# Reading mutations at a minibinder interface

The target is a xylose isomerase-like TIM barrel domain-containing protein from Enterocloster clostridioformis, possibly a single domain of it.

Target sequence: MEHSLFPFKTGFQCVLESKEQLPQLRRLFRLLHREGFYGGELNLPDLDLIKPEELKSLLNEYQMKMNMLATGVYAKTHGLSLSSGIPGERIRAVNGCKRNIDYAASMGCGIIIGFLKGGPGSDSEFAERLFLESMLKLKPYNRRKKSAGPH

Starting design, a 90-residue minibinder: HRVRVPALLGDALVRFVVAPDDLPRDPTVPAEDGERLPLDIVPGMIYSFQGTVSLDPDGRLVFAVRRVTRTPLADPFVDPADPDDPVVLR

In silico complex, binder last:
């Protein structure tokens, strides 16, 4: 039984900015497994940077799991907000979130919507209603993707 | 020597899901100066720990938690207590 810094099945958030960082990511996964982390939480600016099959193979090499897919770096990179007052921007954010849901479904994990919800200044009642409207589209989409894939 | 890796040095974020039947007794988290602080855990939440991470001379991970936040697992339409808290789609 491994000693752990955190007393639970924990995931460490890892940003992978380019394929050149893969050797460093491997060293990080080795360290995280030694330190008792359950898995990683990948944060990807570009979903084509590493395919789900490749990421699974990498994590399995170090007996690590994929806890969640973070969406914050993706949102910042593509200028996305699920609460934007501009309909075209909000539609792009919903579509980008669907791509993250697809990726996470292939990994067998969920997604975390932080900055993708909207950056600073997105806490107005109007922005909140627009966010909830976006979520009405995303929740059924996520459910369909999770029920279609293996567990 | 410090070992530099993406997203390891400096600010870091650790998350976990608390299952209803997987609660440790008297859980603690690492804090500054090698201290461990008690944590009140509520089942059905995702906990996020922001803090500072580094390596000691023996290559062991040193983590000092600065901020703890939590997000309900069950319903993204239930507003979190803090509007900045993340929303989870499982």
């Amino acid at each position: 039984m491994e000693h752990s810094l955190f007393p639970f099945k924990t995931g460490f958030q890892c940003v992978l900015e380019s394929k050149e960082q893969l050797p460093q990511l491997r060293r990080l996964f080795r360290l995280l497994h030694r330190e008792g982390f359950y898995g990683g939480e990948l944060n990807l600016p570009d979903l084509d940077l590493i395919k789900p099959e490749e990421l699974k193979s990498l994590l399995n090499e170090y007996q690590m799991k994929m806890n969640m897919l973070a969406t914050g770096v993706y949102a910042k990179t593509h200028g996305l907000s699920l609460s934007s007052g501009i309909p075209g921007e909000r539609i792009r954010a919903v579509n980008g979130c669907k791509r993250n849901i697809d990726y996470a479904a292939s990994m067998g994990c969920g997604i975390i919507i932080g900055f993708l919800k909207g950056g600073p200044g997105s806490d107005s009642e109007f922005a909140e209603r627009l966010f909830l409207e976006s979520m009405l589209k995303l929740k059924p989409y996520n459910r369909r993707k999770k029920s279609a894939g293996p567990h | 020597h410090r070992v530099r890796v993406p997203a390891l040095l400096g600010d870091a974020l650790v998350r976990f899901v608390v299952a209803p039947d997987d609660l440790p007794r008297d859980p603690t988290v690492p804090a500054e100066d090698g201290e461990r602080l008690p944590l009140d855990i509520v089942p059905g939440m995702i906990y996020s720990f922001q803090g500072t991470v580094s390596l000691d001379p023996d290559g062991r991970l040193v983590f000092a938690v600065r901020r703890v936040t939590r997000t309900p697992l069950a319903d993204p339409f239930v507003d979190p207590a803090d509007p900045d808290d993340p929303v989870v789609l499982r």

The binder starts by pairing with two target strands: its first strand runs beside target Gly11 and Gln13, and its last beside Ile111 and Ile113. Around these pairings, the target offers greasy surfaces at Phe6, Phe8, Phe12, Leu28 and Met135, and negative charges at Glu35 and Glu41.

Every structure and change in binding described here is computed, not measured. Each design adds mutations to the incumbent, the best design so far.

## 1. V14R + R60Y + P86W

Binder Val14 sits among target Phe6, Thr10, Phe12 and Phe37. Binder Arg60 forms a salt bridge with target Glu35, and binder Pro86 touches target Ile112.

Within the binder, these changes greatly decrease predicted affinity for the target, and the starting design stays. No reliable complex emerges, so new contacts cannot be read. Burying arginine among aromatic rings is a plausible cost, as is losing the salt bridge.

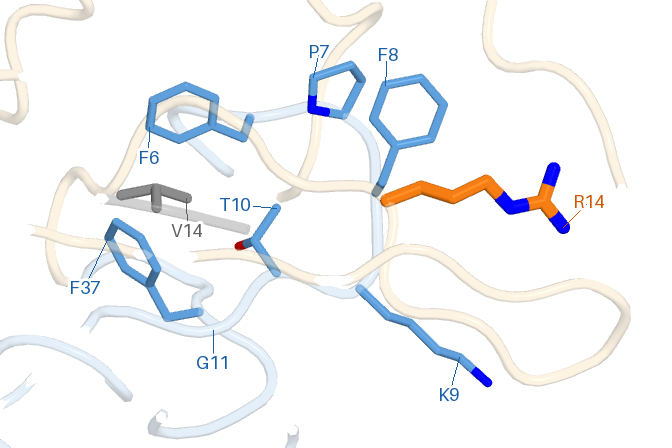
V14R is overlaid on the incumbent's pose near target Phe6, Thr10 and Phe37, with the old side chain gray, the new one orange and target residues blue. Each close-up shows one of several predicted models, with close polar atoms joined by dashes; the description keeps to bonds found in a majority of the models.

## 2. P6W + L13H + P30D

Binder Pro6 rests against target Gln24, and binder Pro30 against target Phe6. Binder Leu13 pairs its backbone with target Gln13.

If these mutations are engineered into the binder, the target is predicted to find it a far looser partner, so they are dropped. The binder's placement becomes uncertain. Proline restricts backbone motion, and removing two may loosen the shape that fits the target.

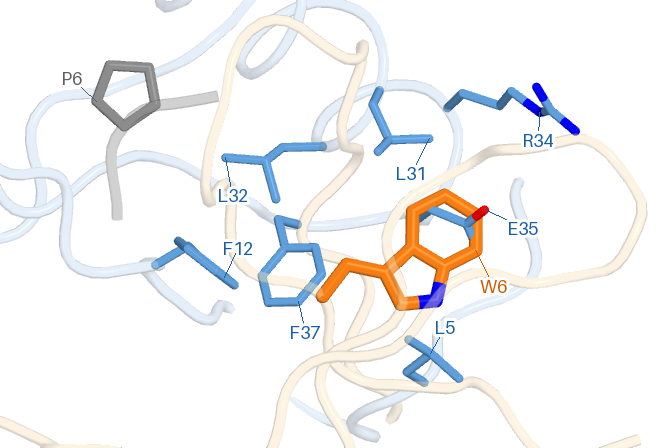
P6W is overlaid on the incumbent's pose, with target Phe12, Leu31 and Phe37 drawn.

## 3. P6Q + A7V + R15I

Binder Pro6 and Ala7, in a loop, touch target Gln24 and Val15 respectively. On the first strand, binder Arg15 bonds to the backbone of target Gly11, lies against Ile112 and forms a salt bridge with Glu41.

What is modeled here is the triple change, and it appears to impair binding severely. The incumbent stands, and there is no trustworthy structure to inspect. Isoleucine cannot supply the salt bridge, though the loop changes may also matter.

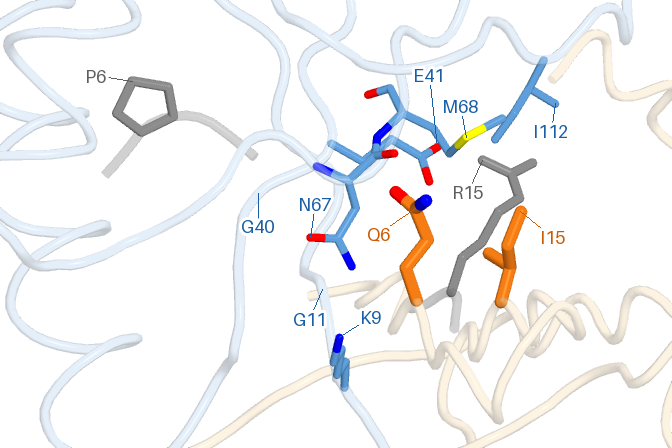
R15I and P6Q are shown with target Gly11, Glu41 and Ile112.

## 4. L8F + L13I + P86N

Binder Leu8 reaches from its loop to target Phe12 and Leu28. Binder Leu13 pairs with target Gln13, and binder Pro86 contacts target Ile112.

Where these mutations are made, predicted affinity climbs, and this design becomes the incumbent. Binder Phe8 lies against target Cys14, Gln24, Leu25 and Leu28, while binder Ile13 and Asn86 keep their predecessors' contacts. Binder Val78 and Pro80 also reach target Phe131 and Glu128. The larger ring may fill the space beside the target helix better, but its contribution is not isolated.

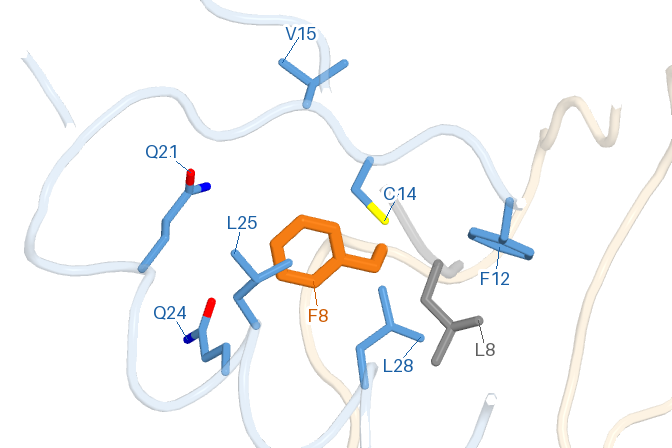
L8F is shown with target Cys14, Gln24, Leu25 and Leu28.

## 5. F63L + L89P

Binder Phe63 contacts target Phe6. Binder Leu89 bonds to the backbone of target Ile111 and nestles among Ile111, Ile113, Met135 and Asn142.

Within the binder, this pair decreases predicted affinity, and design 4 is retained. The binder shifts: its Leu63 has no lasting partner, and its Pro89 ends up at target Val15. Proline lacks the backbone NH used in strand pairing, which probably helps unseat the last strand.

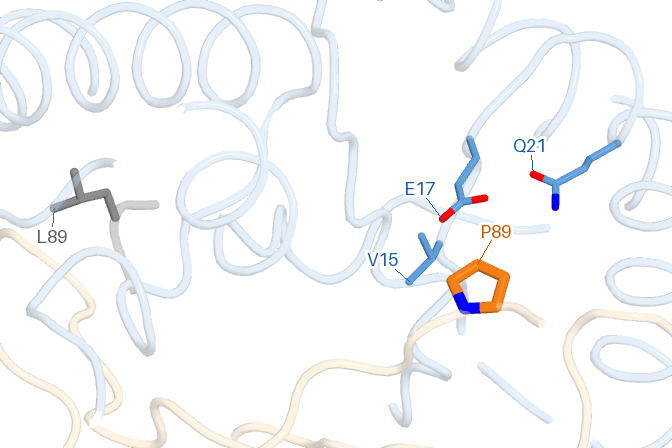
L89P is shown near target Val15, Glu17 and Gln21, with the incumbent overlaid on this design's pose.

## 6. R60D + L89E + R90T

Binder Arg60 pairs with target Glu35, although the like-charged target Arg34 is close. Binder Leu89 fills the pocket by target Ile111, and binder Arg90 only grazes target Gly110, Asn142 and Lys146.

If these mutations are introduced, the target is expected to find the binder a much looser partner, and they are discarded. In a shifted pose, binder Asp60 sits near target Glu35, while binder Glu89 and Thr90 make no stable contact. Repulsion at position 60 and a charge unsuited to the greasy pocket are both likely costs.

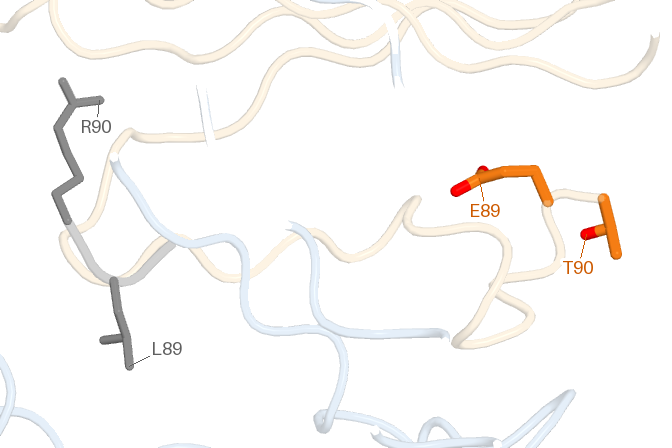
L89E and R90T are shown with the incumbent overlaid on this design's pose and no target residue near enough to draw.

## 7. P6N + F8L

Binder Pro6 touches target Gln24. Binder Phe8, here returned to leucine, contacts target Cys14, Gln24, Leu25 and Leu28.

The modeled pair appears to impair binding greatly, leaving design 4 in place. No dependable arrangement is found. The starting design docks with Leu8, so suspicion falls on losing Pro6. Tryptophan, glutamine and asparagine there all accompany an uncertain complex, although never as lone mutations.

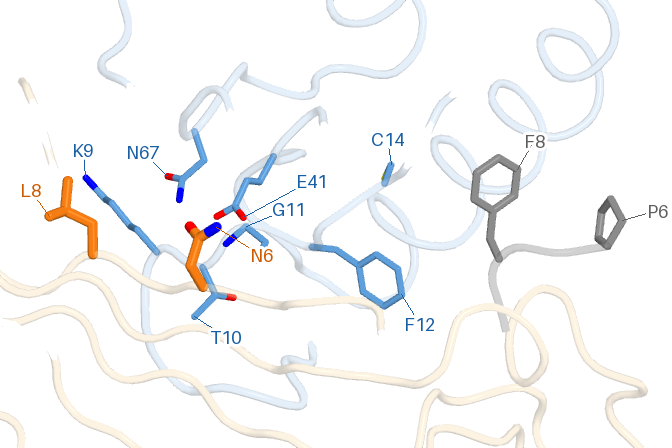
F8L and P6N are overlaid on the incumbent's pose, with target Phe12, Cys14 and Glu41 drawn.

## 8. N86D + V87A

Binder Asn86 touches target Ile112. Binder Val87 pairs its backbone with target Ile113 and contacts Phe131.

Where both mutations are made, predicted affinity slips, and neither is kept. The binder moves, both positions disengage, and its nearby loop loses backbone bonds to target Lys117. Alanine favors strands less than valine does, and aspartate is a poor neighbor for isoleucine, so either could weaken this pairing.

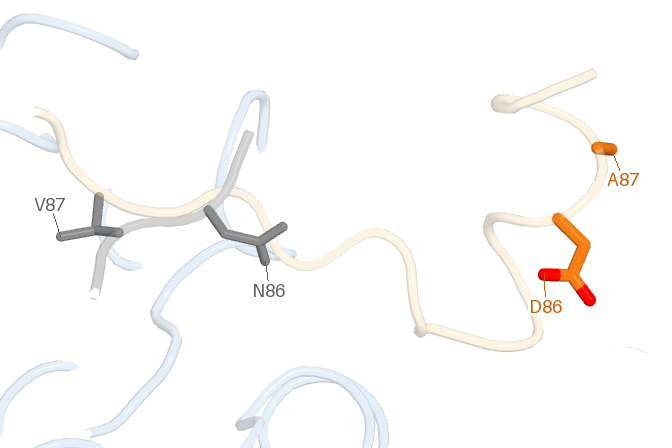
V87A and N86D are shown with the incumbent overlaid on this design's pose and no target residue within drawing range.

## 9. R4Y + R60E + L89F

Binder Arg4 makes a hydrogen bond to target Arg27 involving the backbone. Binder Arg60 bridges to target Glu35, and binder Leu89 occupies the pocket by target Ile111.

Within the binder, these changes sharply decrease computed affinity, and the incumbent holds. Binder Phe89 keeps the strand pairing and extends to target Ile101, Leu138 and Lys139. However, binder Tyr4 disengages, Glu60 faces target Glu35, and binder Leu61 loses its hydrogen bond to that glutamate. Repulsion may outweigh the fuller pocket, or the ring may be too large.

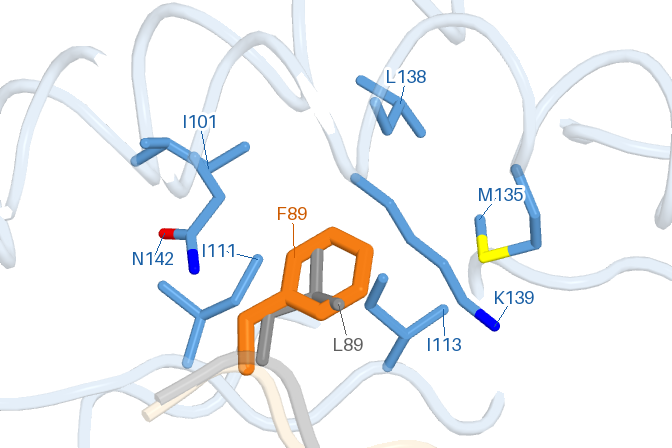
L89F is shown among target Ile101, Ile111, Ile113, Met135 and Leu138.

## 10. R15G + L61F + D82W

Binder Arg15 contacts target Gly11, Glu41 and Ile112. Binder Leu61 lies against target Leu31 and Glu35, and binder Asp82 has a backbone hydrogen bond with target Lys117.

If this trio is engineered in, the target is predicted to find a far looser partner, so design 4 remains. Binder Phe61 reaches target Leu32 and Phe37, and binder Trp82 spreads across target Pro120, Ala127, Glu128 and Phe131, where binder Val78 and Pro80 lose contacts. Binder Gly15 retains only the backbone bond. The added bulk apparently cannot offset these losses, and glycine may also destabilize the strand.

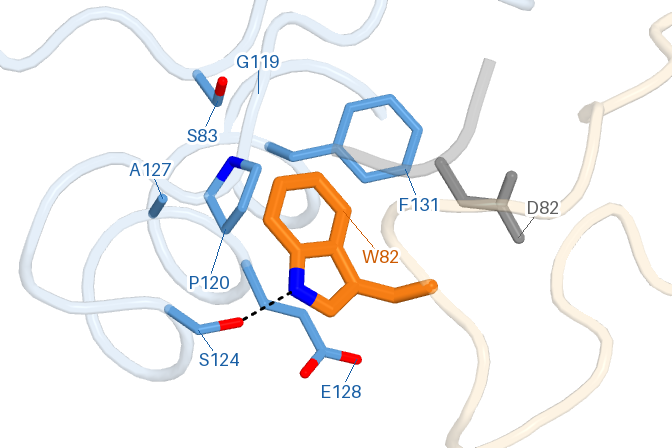
D82W is shown near target Pro120, Glu128 and Phe131, with the incumbent overlaid on this design's pose.

## 11. V14D + F49Y + D75F

Binder Val14 touches target Phe6, Thr10 and Phe37, and binder Phe49 meets target Phe6 and Phe8. Binder Asp75 forms a salt bridge with target Lys139.

What is modeled is all three substitutions, and they appear to impair binding heavily. They are dropped, and the complex is too uncertain to interpret. As in design 1, a charge at position 14 probably clashes with its oily surroundings, though the other changes could contribute.

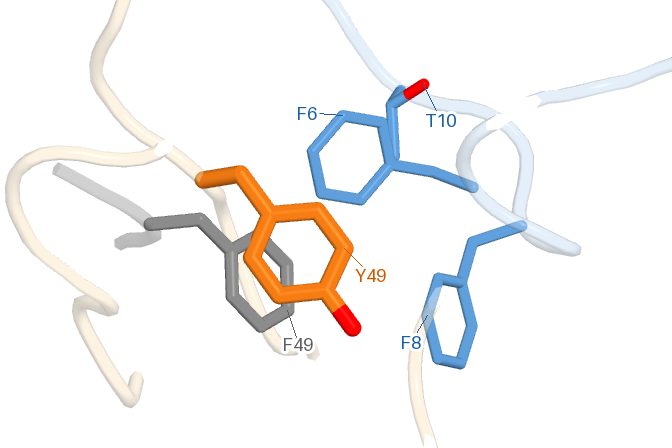
F49Y is overlaid on the incumbent's pose beside target Phe6, Phe8 and Thr10.

## 12. P27I + R90A

Binder Pro27, on the second strand, contacts target Phe8. The binder's terminal Arg90 brushes target Gly110, Asn142 and Lys146.

Where this pair is made, predicted affinity climbs, giving a new incumbent. Binder Ile27 touches target Ser4 as well as Phe8, and binder Ala90 makes backbone hydrogen bonds with target Asn142 and Lys146. Binder Arg25 and Phe49 gain contacts with target Phe8 and Leu5 respectively. Isoleucine suits a strand and may seat the target's N-terminal loop better, but either mutation could be responsible.

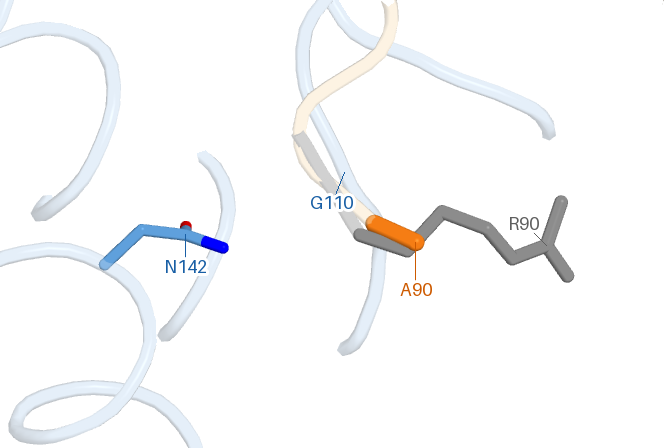
R90A is shown with target Gly110 and Asn142.

## 13. V29I + P30V + F63V

In the incumbent, binder Val29 and Phe63 both touch target Leu5, while binder Pro30 has no regular partner.

Within the binder, these changes greatly decrease predicted affinity, so design 12 stays. The pose moves, none of the new residues holds the target, and binder Phe49 also leaves target Leu5. As in design 5, shrinking Phe63 may undermine the surface that receives the target's N-terminal loop.

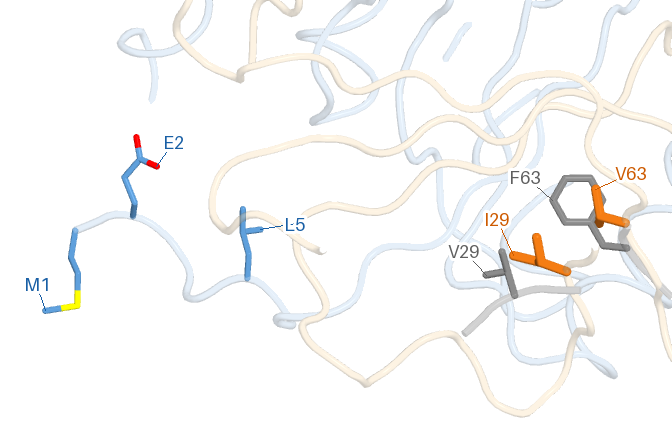
F63V and V29I are shown with target Met1, Glu2 and Leu5.

## 14. R15S + F16L + P80Q

Binder Arg15 bridges to target Glu41, and binder Phe16 contacts target Leu5, Phe8 and Thr10. Binder Pro80 lies against target Lys117, Glu128 and Phe131 and bonds to the backbone of Gly119.

If these mutations are built in, the target is expected to find a looser partner, and the incumbent is unchanged. Binder Ser15 keeps the strand pairing and hydrogen-bonds to target Glu41, but gives up the salt bridge and the contact with Ile112. Binder Leu16 loses target Thr10, and binder Gln80 detaches. Serine probably replaces only part of what arginine supplies, and the loop may need its proline.

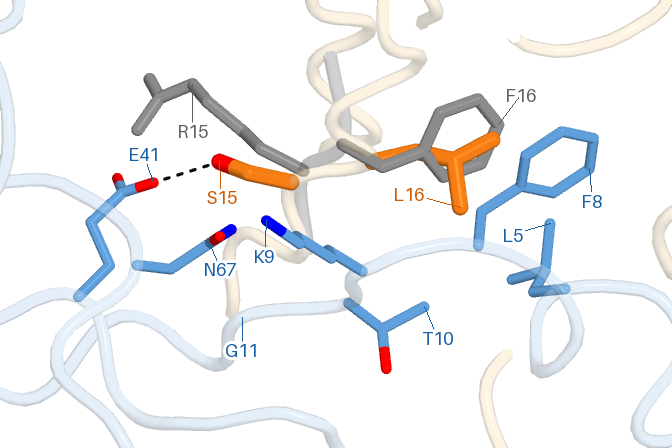
R15S and F16L are shown with target Leu5, Phe8, Gly11 and Glu41.

## 15. A7E + V53S + A90R

Binder Ala7 now has no consistent target contact, and binder Val53 touches target Phe12. Binder Ala90, here returned to arginine, has backbone bonds with target Asn142 and Lys146.

The modeled combination appears to enhance binding, and it becomes the incumbent. Binder Glu7 hydrogen-bonds to target Gln21 and lies against Gln24. Binder Ser53 still touches target Phe12, and binder Arg90 keeps only the bond to Asn142. Binder Leu55 and Leu61 gain contacts with target Leu31 and Phe37 respectively. Glutamate's reach toward the glutamines is a plausible source of the gain, though it is not tested alone.

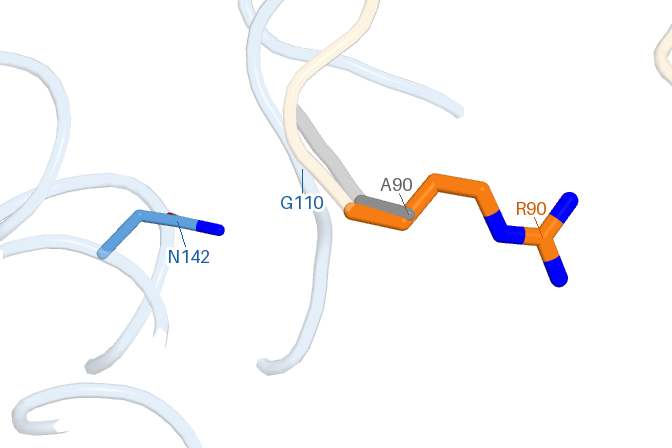
A90R is shown beside target Gly110 and Asn142.

## What the predictions favor

Design 15 is the best overall, with a confidently modeled interface and far better predicted binding than the start. It carries A7E + L8F + L13I + P27I + V53S + P86N.

Final sequence: HRVRVPEFLGDAIVRFVVAPDDLPRDITVPAEDGERLPLDIVPGMIYSFQGTSSLDPDGRLVFAVRRVTRTPLADPFVDPADPDDNVVLR

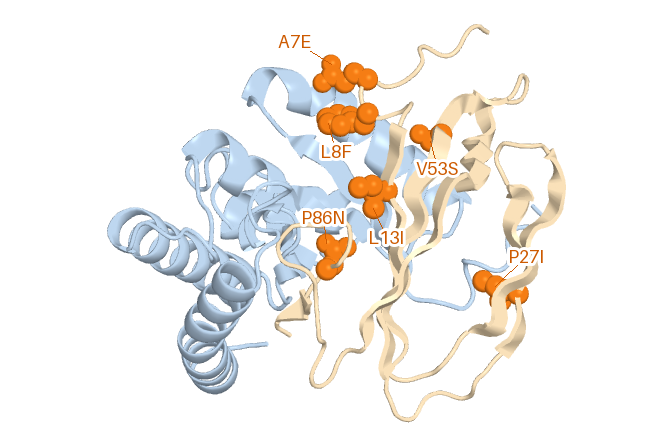
The final complex has the target in pale blue, the binder in pale orange and side chains that differ from the start as orange spheres.

Because mutations always come in groups, each preference is an inference. The predictions favor keeping both strand pairings: binder positions 13 and 15 with target Gln13 and Gly11, and positions 87 and 89 with target Ile113 and Ile111. Binder Val14 and Leu89 supply hydrophobic side chains for the adjoining pockets, while Arg15 and Arg60 answer target Glu41 and Glu35.

Around that core, they favor an aromatic ring at binder position 8 against target Leu25 and Leu28, a hydrogen-bond acceptor at 7 for target Gln21, and isoleucine at 27 beside target Phe8. Position 90 bonds through the backbone and accepts alanine or arginine.

They disfavor charges at binder positions 14 and 89, acids at 60, proline in the last strand, trimming Arg15, Phe63 or Val87, and replacing Pro6 or Pro80. Bulky additions do not improve predicted binding in designs that also give up a salt bridge.